The target is the bacterial mono-oxygenase ydhR: MQDTPLFTEIVAFAIPQGMSRDEVLAAYAASAPIWREHPELIRKNYLLDLDGRRGGGVYLWRSRAAAVEAHGPAFRARINAAFGAEPAISIFETPLIVDNAPVPA

The starting binder is a nanobody (VHH): QVQLVESGGGLVQPGGSLRLSCAASGFTFFVYIMNWVRQPPGKGLEWVSGITGFRLTTTYADSVEGRFTIIRDNDKKMVYLQMTSLKTEDTAVYYCAREHIFGPNGGFGALTVEGQGTQVTVSS

Modelled complex:
């Protein structure tokens, strides 16, 4: 394993009353190409609460600085304007990963 | 294909009014925050106003607040900028731009300018 640590970031937000599951998924899909091209991002899991009240993302980053830059004050203000509340953001060092996904042929 | 088509610009005297229009097509309109940005002569892009798709929350640059109103019609996929009390400083090419809700932090750099814009000239 390399000496440079990886970082896991969790972003969560409340979904406004009246916004449907399909509308949230459409907004997720619209953003996916941008994240696909981010050189510091290893993986993003888009999240939707089972009862549909919260959404979010789990990010695996190559650096803490990239996570902080991606989800800074402008991002938080944008989510607040769009959704009516600021997102909750937590960043963790990721000292170990277990990945059971098959490597593509 | 994504298209944003701006219109409604023109020549107007100081204190005058104009209404700009932006017709959008080729993308899921309501999931984007829509913005007006402008480019004054010889200067870079300057953010003017934004409006969210679902809650219709509006924001304005300090220089235009109280004079400009951003309006959005999700059914017609239209964005408008109602400008009043125009000043010579408002002279610029005006563009509408879409902003991803869930894209990374980028301020003005996260906005995509995709149309040709519409010229507003405020002159005596």
């Amino acid at each position: 394993m390399q000496d440079t640590p990886l970082f896991t970031e969790i972003v969560a937000f409340a979904i406004p009353q009246g916004m449907s599951r399909d509308e949230v998924l459409a907004a997720y899909a619209a953003s996916a190409p941008i994240w696909r091209e981010h050189p510091e991002l290893i993986r993003k899991n888009y999240l939707l609460d089972l009862d549909g009240r919260r959404g979010g993302g789990v990010y695996l980053w190559r650096s803490r600085a990239a996570a902080v830059e991606a989800h800074g004050p402008a991002f938080r203000a944008r989510i607040n304007a769009a959704f009516g509340a600021e997102p909750a953001i937590s960043i963790f060092e990721t000292p170990l990963i277990v990945d059971n996904a098959p490597v593509p042929a | 294909q994504v298209q944003l088509v701006e219109s409604g610009g023109g020549l107007v005297q100081p204190g005058g009014s104009l209404r700009l229009s932006c017709a959008a097509s080729g993308f899921t309109f309501f999931v984007y925050i829509m913005n007006w940005v402008r480019q004054p002569p010889g200067k870079g892009l300057e953010w003017v106003s934004g409006i969210t798709g679902f809650r219709l929350t509006t924001t304005y640059a300090d220089s235009v607040e109280g004079r400009f109103t951003i309006i959005r019609d999700n059914d017609k996929k239209m964005v408008y900028l109602q400008m009043t009390s125009l000043k010579t400083e408002d002279t610029a090419v005006y563009y509408c731009a879409r902003e991803h809700i869930f894209g990374p932090n980028g301020g003005f750099g996260a906005l995509t300018v995709e149309g040709q814009g519409t010229q507003v000239t405020v002159s005596s």

The site is mostly helical. One side runs from target Glu23 to Trp35 and the other from Glu69 to Gly84. Between them, target Phe13, Ala27, Tyr28, Ile79 and Phe83 form a hydrophobic pocket, occupied by Phe102 of the binder's third binding loop, CDR3.

Residues are numbered sequentially along each chain, not by an antibody scheme. All structures and binding outcomes here are computed, not measured. Each variant is made from the running best, initially the starting nanobody.

## Variant 1: F102W

F102W is predicted to bind worse than the start. Tryptophan keeps the pocket contacts and the backbone hydrogen bond to target Trp35, and also reaches target Ser31, while binder Asn105 stops resting against target Phe75. The larger ring may fit only by disturbing the loop.

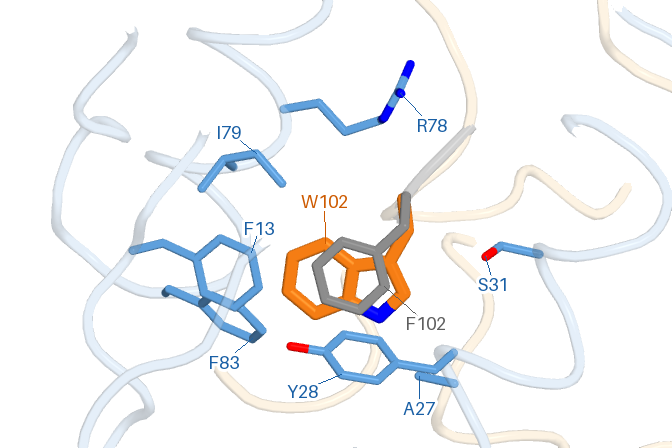
F102W, with the old side chain in gray, the new one in orange and target residues, including Phe13, Tyr28 and Phe83, in blue. Dashes in these pictures mark polar contacts in a single prediction; some don't hold up in repeat predictions, and the text doesn't count them.

## Variant 2: R55Q

With R55Q, the nanobody is predicted to bind worse. Binder Arg55 hydrogen-bonds to the backbone of target Ala81 and lies along Ala82, Phe83 and Gly84. Glutamine only grazes this region, probably because it is too short to cover the end of the helix.

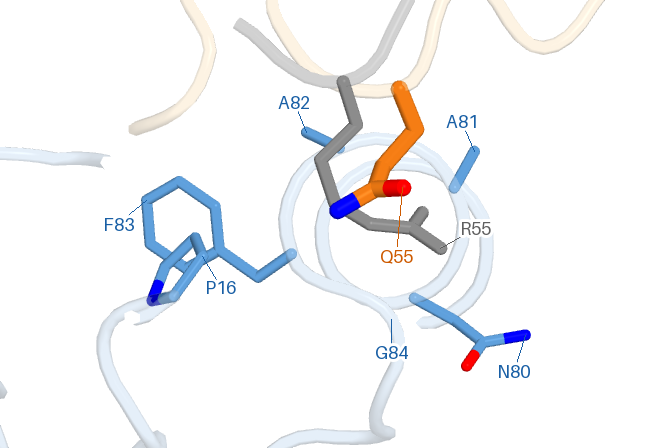
R55Q beside target Pro16 and Asn80 through Gly84.

## Variant 3: T57Q

The T57Q variant is predicted to bind worse. Glutamine still touches target Ala81 but loses threonine's hydrogen bond to its backbone. Across the site, binder His100 gains contacts while Val31 and Tyr32 leave target Ala26 and Ala30, respectively, suggesting that the longer side chain shifts the binder.

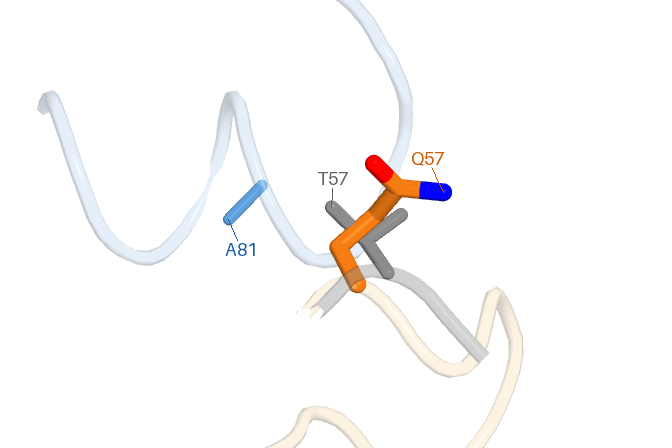
T57Q beside target Ala81.

## Variant 4: F102P

F102P is predicted to bind far worse. The variant cannot be placed reliably on the target, so its contacts are unknown. Proline has neither an aromatic ring to fill the pocket nor a backbone NH to donate a hydrogen bond, and either absence could matter.

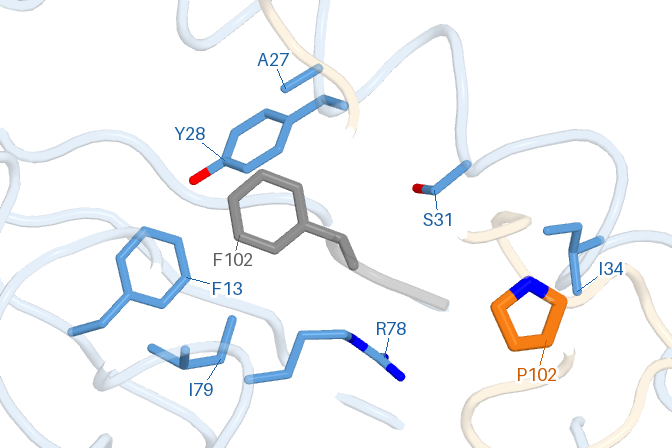
F102P, overlaid on the earlier design's pose, among target Phe13, Tyr28 and Ile79.

## Variant 5: I33L

The substitution I33L gives a design predicted to bind worse. Both isomers touch target Arg78, so the local contact does not explain it. As with T57Q, contacts with target Ala26 and Ala30 are lost, hinting that the altered branching changes how the binder sits.

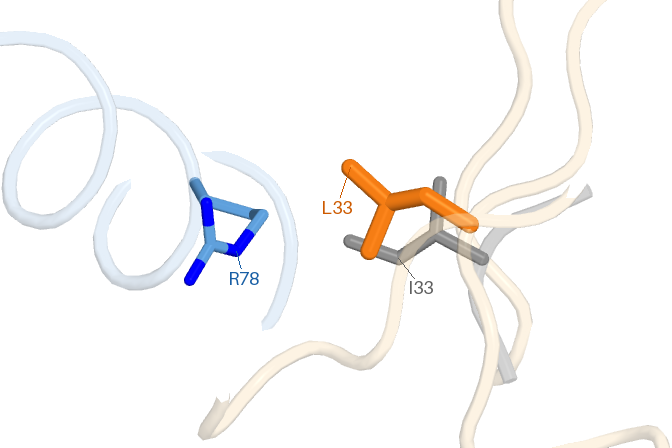
I33L next to target Arg78.

## Variant 6: H100P

H100P is predicted to bind better and becomes the running best. Histidine touches target Ile34 and makes hydrogen bonds with Ala30 and Arg78. Proline gives up those bonds and nestles against target Ala30, Ser31 and Ile34. Its compact ring plausibly suits this helical face and may also stiffen the loop.

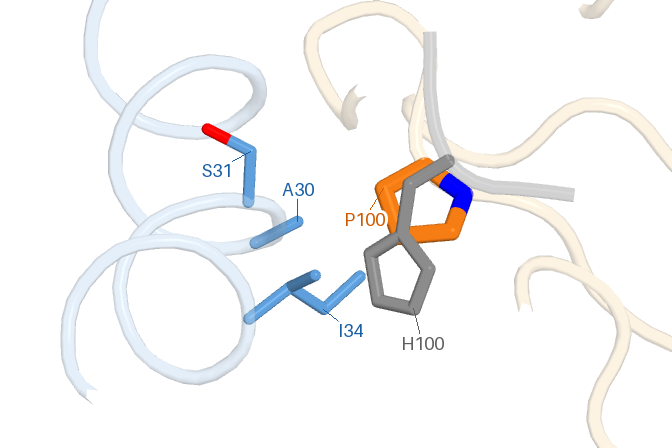
H100P against target Ala30, Ser31 and Ile34.

## Variant 7: F30R

With F30R, the design is predicted to bind better, and the substitution is carried forward alongside H100P. Phenylalanine sets a nonpolar ring against the acidic target Glu23, whereas arginine forms a salt bridge with it. A polar partner likely suits that carboxylate. Nearby, binder Thr28 gains contact with target Ala26, and binder Val31 with Glu23.

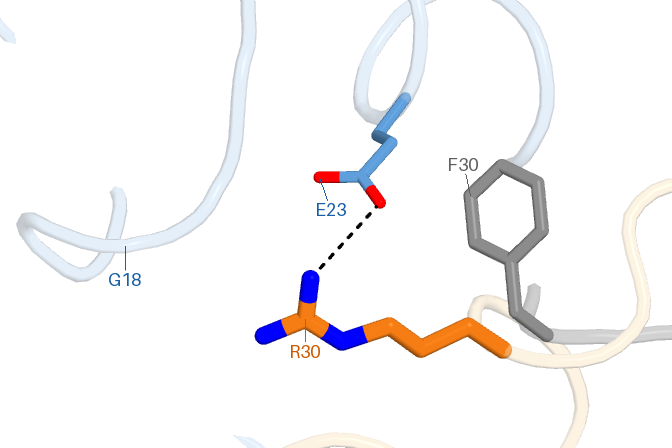
F30R near target Gly18 and Glu23.

## Variant 8: R30N, Y32F, N105D

Together, R30N, Y32F and N105D leave predicted binding about the same, and they are not kept. Binder Asn30 replaces the salt bridge to target Glu23 with a hydrogen bond, and Phe32 touches target Ala30 as tyrosine does. Asp105, like asparagine, hydrogen-bonds to the target backbone at Ala74 and Phe75. Each substitution may be harmless, or their effects may cancel.

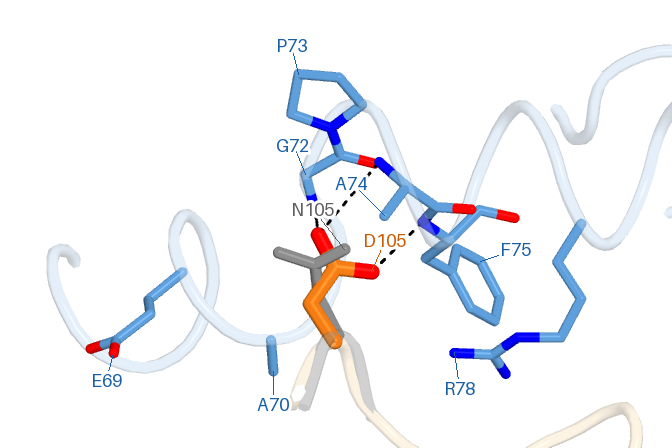
N105D beside target Ala70, Gly72, Ala74 and Phe75.

## Variant 9: T57Y, E99W, I101W

The variant combining T57Y, E99W and I101W is predicted to bind far worse. Binder Tyr57 loses the hydrogen bond to target Ala81, Trp99 trades the salt bridge with target Arg78 for contact with Ile34, and Trp101 newly reaches target Met19. The lost charge pairing and the added bulk are both plausible causes, which this variant cannot separate.

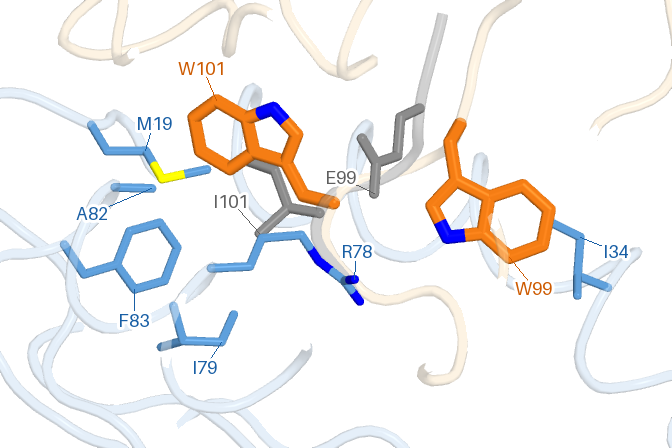
I101W and E99W with target Met19, Ile34, Arg78 and Phe83.

## Variant 10: P100Y, G103S, N105H

With P100Y, G103S and N105H, the design is predicted to bind about as well as the running best, which stays. Binder Tyr100 still touches target Ala30 and Ile34, and Ser103 keeps the backbone hydrogen bond to target Arg78. His105 exchanges asparagine's contacts along target Glu69 to Phe75 for a backbone bond to Arg78. Those contacts may be dispensable, or offset by gains such as binder Pro104 reaching target His38.

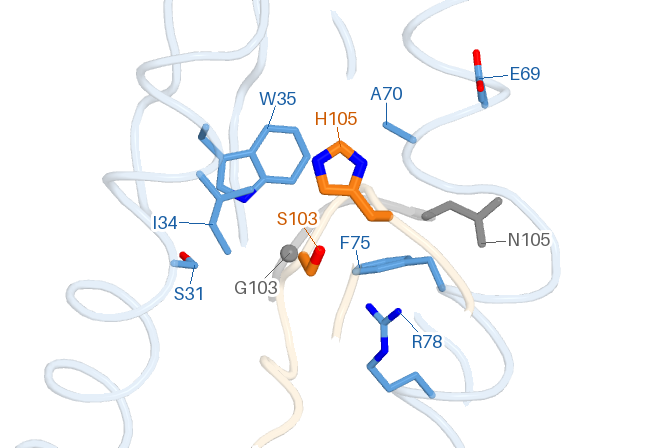
N105H and G103S with target Ile34, Trp35, Phe75 and Arg78.

## Variant 11: P104W

P104W makes little difference to predicted binding and is not retained. Tryptophan keeps proline's contacts with target Ile34, Trp35 and Ala70 and adds His38, but binder Asn105 loses its hold on target Glu69 and Ala70. Gains and losses may roughly balance.

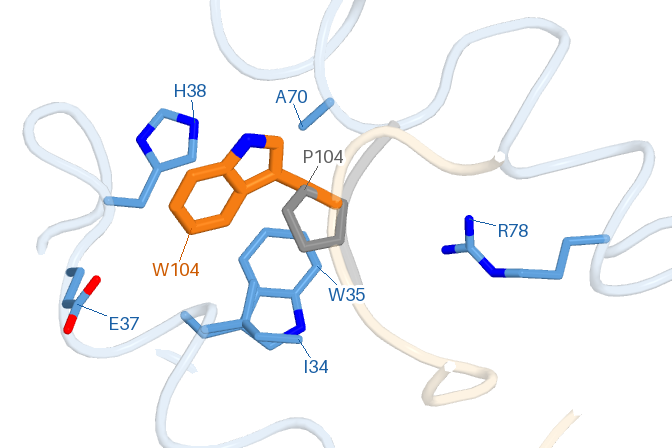
P104W among target Ile34, Trp35, His38 and Ala70.

## Variant 12: F102I

The F102I variant is predicted to bind worse. Isoleucine keeps the backbone bond to target Trp35 and still meets Phe13 and Tyr28, but loses Ala27, Ile79 and Phe83. Being hydrophobic is apparently not enough: the side chain also needs to span the pocket.

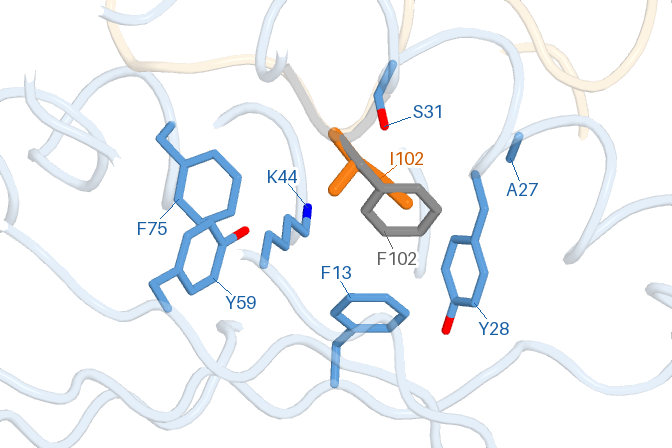
F102I with target Phe13, Ala27 and Tyr28.

## Variant 13: N105D, F108M, A110N

Combining N105D, F108M and A110N gives a design predicted to bind better, and all three join the running best. Binder Asp105 hydrogen-bonds to the backbone of target Gly72, Ala74 and Phe75, dropping asparagine's bond to Glu69. A carboxylate generally suits the exposed NH groups at the start of a helix.

Binder Asn110 touches target Ile34, where alanine has no lasting contact, and neither residue at position 108 steadily engages the target. No single substitution can be credited, particularly as N105D also appears in variant 8 without a net gain.

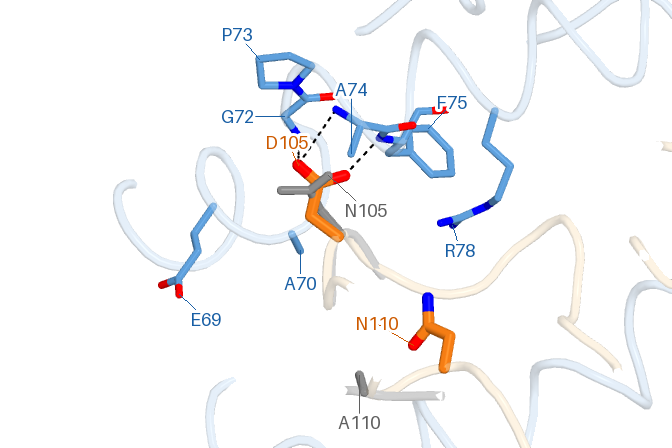
N105D and A110N, with target Ala70, Gly72, Ala74 and Phe75.

## Variant 14: D105A

D105A is predicted to bind about equally well, so aspartate stays. Alanine keeps the backbone-to-backbone bond with target Ala70 and the contact with Phe75, but loses the side-chain hydrogen bonds. Those bonds seem to add little, perhaps because they only repay the cost of taking a carboxylate out of water.

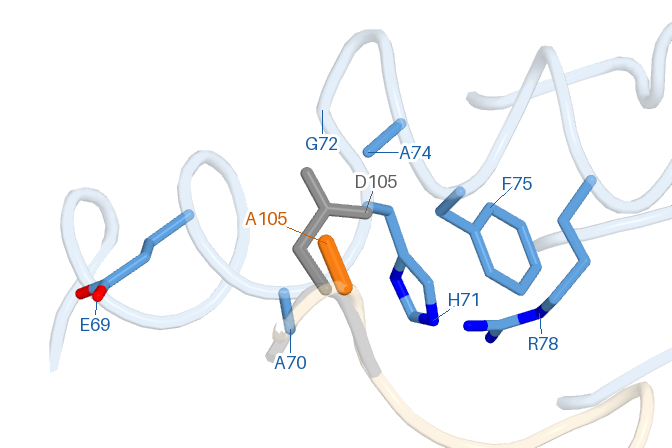
D105A beside target Ala70, Gly72, Ala74 and Phe75.

## Variant 15: T57V

With T57V, predicted binding is essentially unchanged, and threonine remains. Valine has nearly the same shape and touches target Ala81 without the hydrogen bond. Glutamine also loses that bond yet fares worse, so a small, beta-branched shape probably matters more here than the hydroxyl.

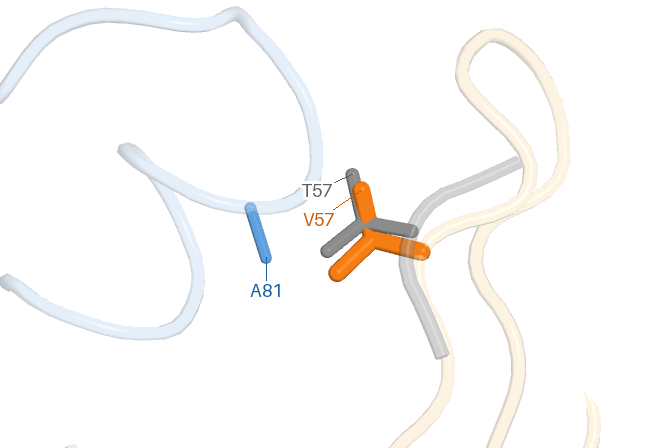
T57V beside target Ala81.

## Variant 16: E99D, P100R, F102W

The combination of E99D, P100R and F102W is predicted to bind far worse. The shorter binder Asp99 scarcely reaches target Arg78, and the salt bridge disappears. Arg100 contacts target Ala30 and Ile34 but not Ser31, while Trp102 keeps the pocket contacts. F102W is unfavorable alone, and the broken salt bridge may deepen the loss, though the shares are unknown.

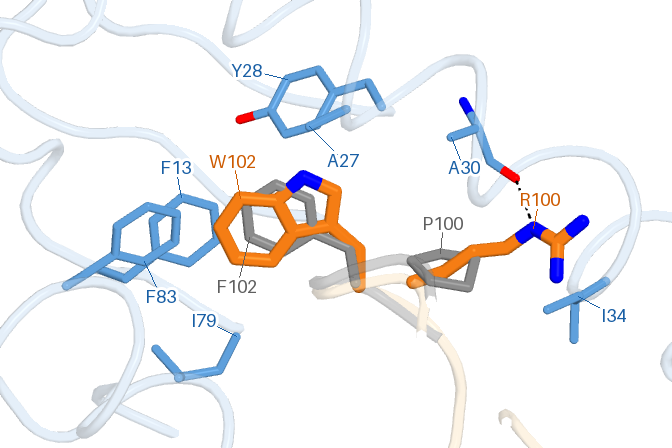
F102W and P100R with target Phe13, Tyr28, Ala30 and Ile34.

## Variant 17: Y32K, F54L, I101A

With Y32K, F54L and I101A, the nanobody is predicted to bind far worse, and no dependable bound arrangement emerges. In the running best, binder Tyr32 covers target Ala30, Phe54 meets target Met19 and Glu23, and Ile101 rests on target Phe83. Thinning all these contacts at once may remove too much nonpolar surface.

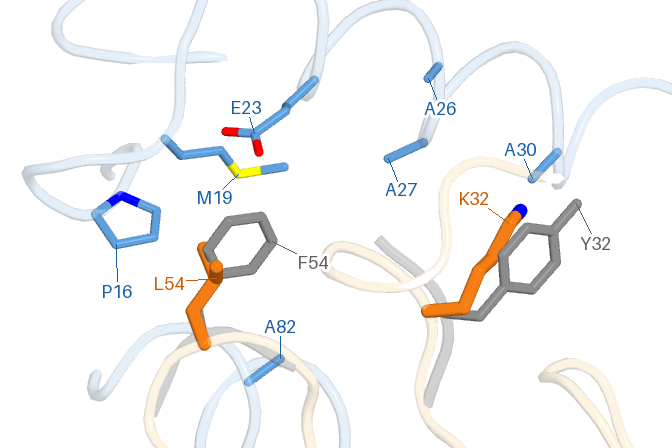
F54L and Y32K, overlaid on the earlier design's pose, near target Met19, Glu23 and Ala30.

## Variant 18: D105W

D105W is predicted to bind worse. Tryptophan keeps the backbone bond to target Ala70 and leans on Ala74, Phe75 and Arg78, but aspartate's side-chain bonds are gone, as is the backbone bond from binder Pro104 to target Arg78. Since alanine does without those side-chain bonds, bulk disturbing the loop is the likelier cause.

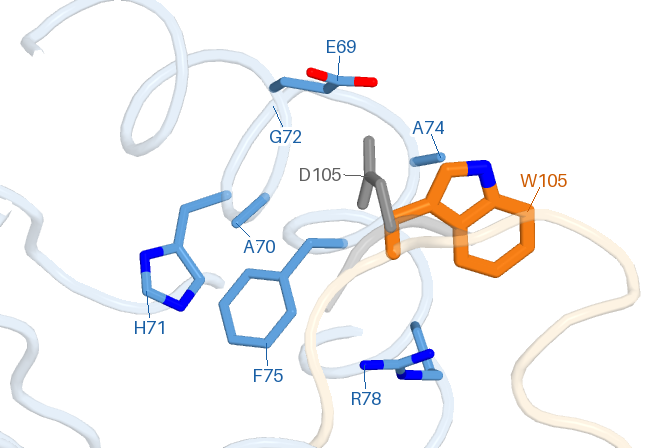
D105W beside target Ala70, Ala74, Phe75 and Arg78.

## Variant 19: T28F, F102W, G103Y

The variant carrying T28F, F102W and G103Y is predicted to bind far worse. Each new ring adds target contacts: Phe28 with Glu23, Trp102 with Ser31 and Phe75, and Tyr103 with Ser31 and Ile34. Binder Pro100, however, loses target Ser31 and Ile34, suggesting that the enlarged loop residues compete for the same surface. Added contacts need not mean a better fit.

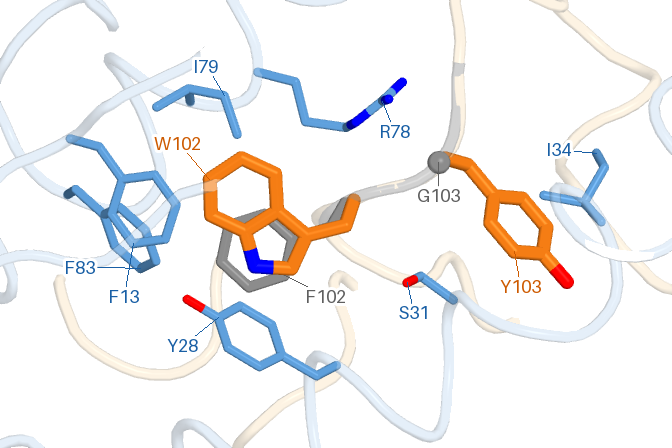
F102W and G103Y among target Phe13, Ser31, Ile34 and Arg78.

## What this target wants

The best design overall is variant 13: QVQLVESGGGLVQPGGSLRLSCAASGFTFRVYIMNWVRQPPGKGLEWVSGITGFRLTTTYADSVEGRFTIIRDNDKKMVYLQMTSLKTEDTAVYYCAREPIFGPDGGMGNLTVEGQGTQVTVSS

It carries F30R, H100P, N105D, F108M and A110N. It is predicted to bind far better than the start, and its interface is modelled with confidence.

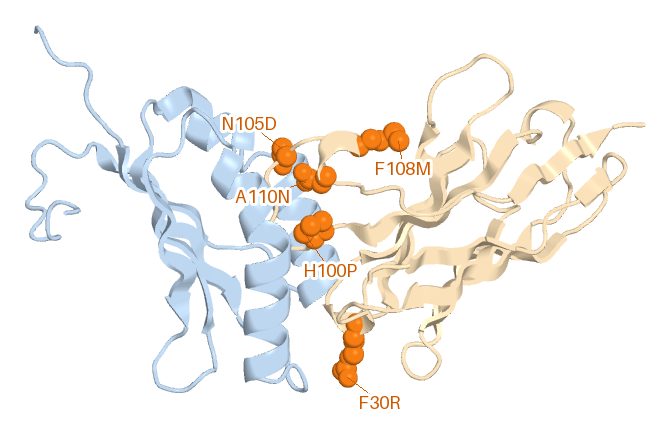
The whole final complex, with the target in pale blue, the binder in pale orange and the side chains that differ from the start as orange spheres.

The predictions favor a CDR3 anchored by phenylalanine at binder position 102, spanning the pocket of target Phe13, Ala27, Tyr28, Ile79 and Phe83. Tryptophan, isoleucine and especially proline do worse. Beside the pocket, target Arg78 is held by binder Glu99, Ile33 and the CDR3 backbone. Isoleucine is preferred to leucine at 33, and Glu99 looks worth keeping, although it is only ever replaced alongside other residues.

Around this core, the predictions favor proline over histidine at binder position 100, a polar partner such as arginine at 30 for target Glu23, the reach of arginine at 55, and a small branched residue at 57. Binder Tyr32, Phe54 and Ile101 appear useful as a group. Positions 104 and 105 are more permissive, with 104 accepting tryptophan and 105 alanine.

The changes to avoid, by these predictions, are tryptophan at 105, several bulky additions in and around CDR3 at once, and stripping the nonpolar contacts that surround the pocket.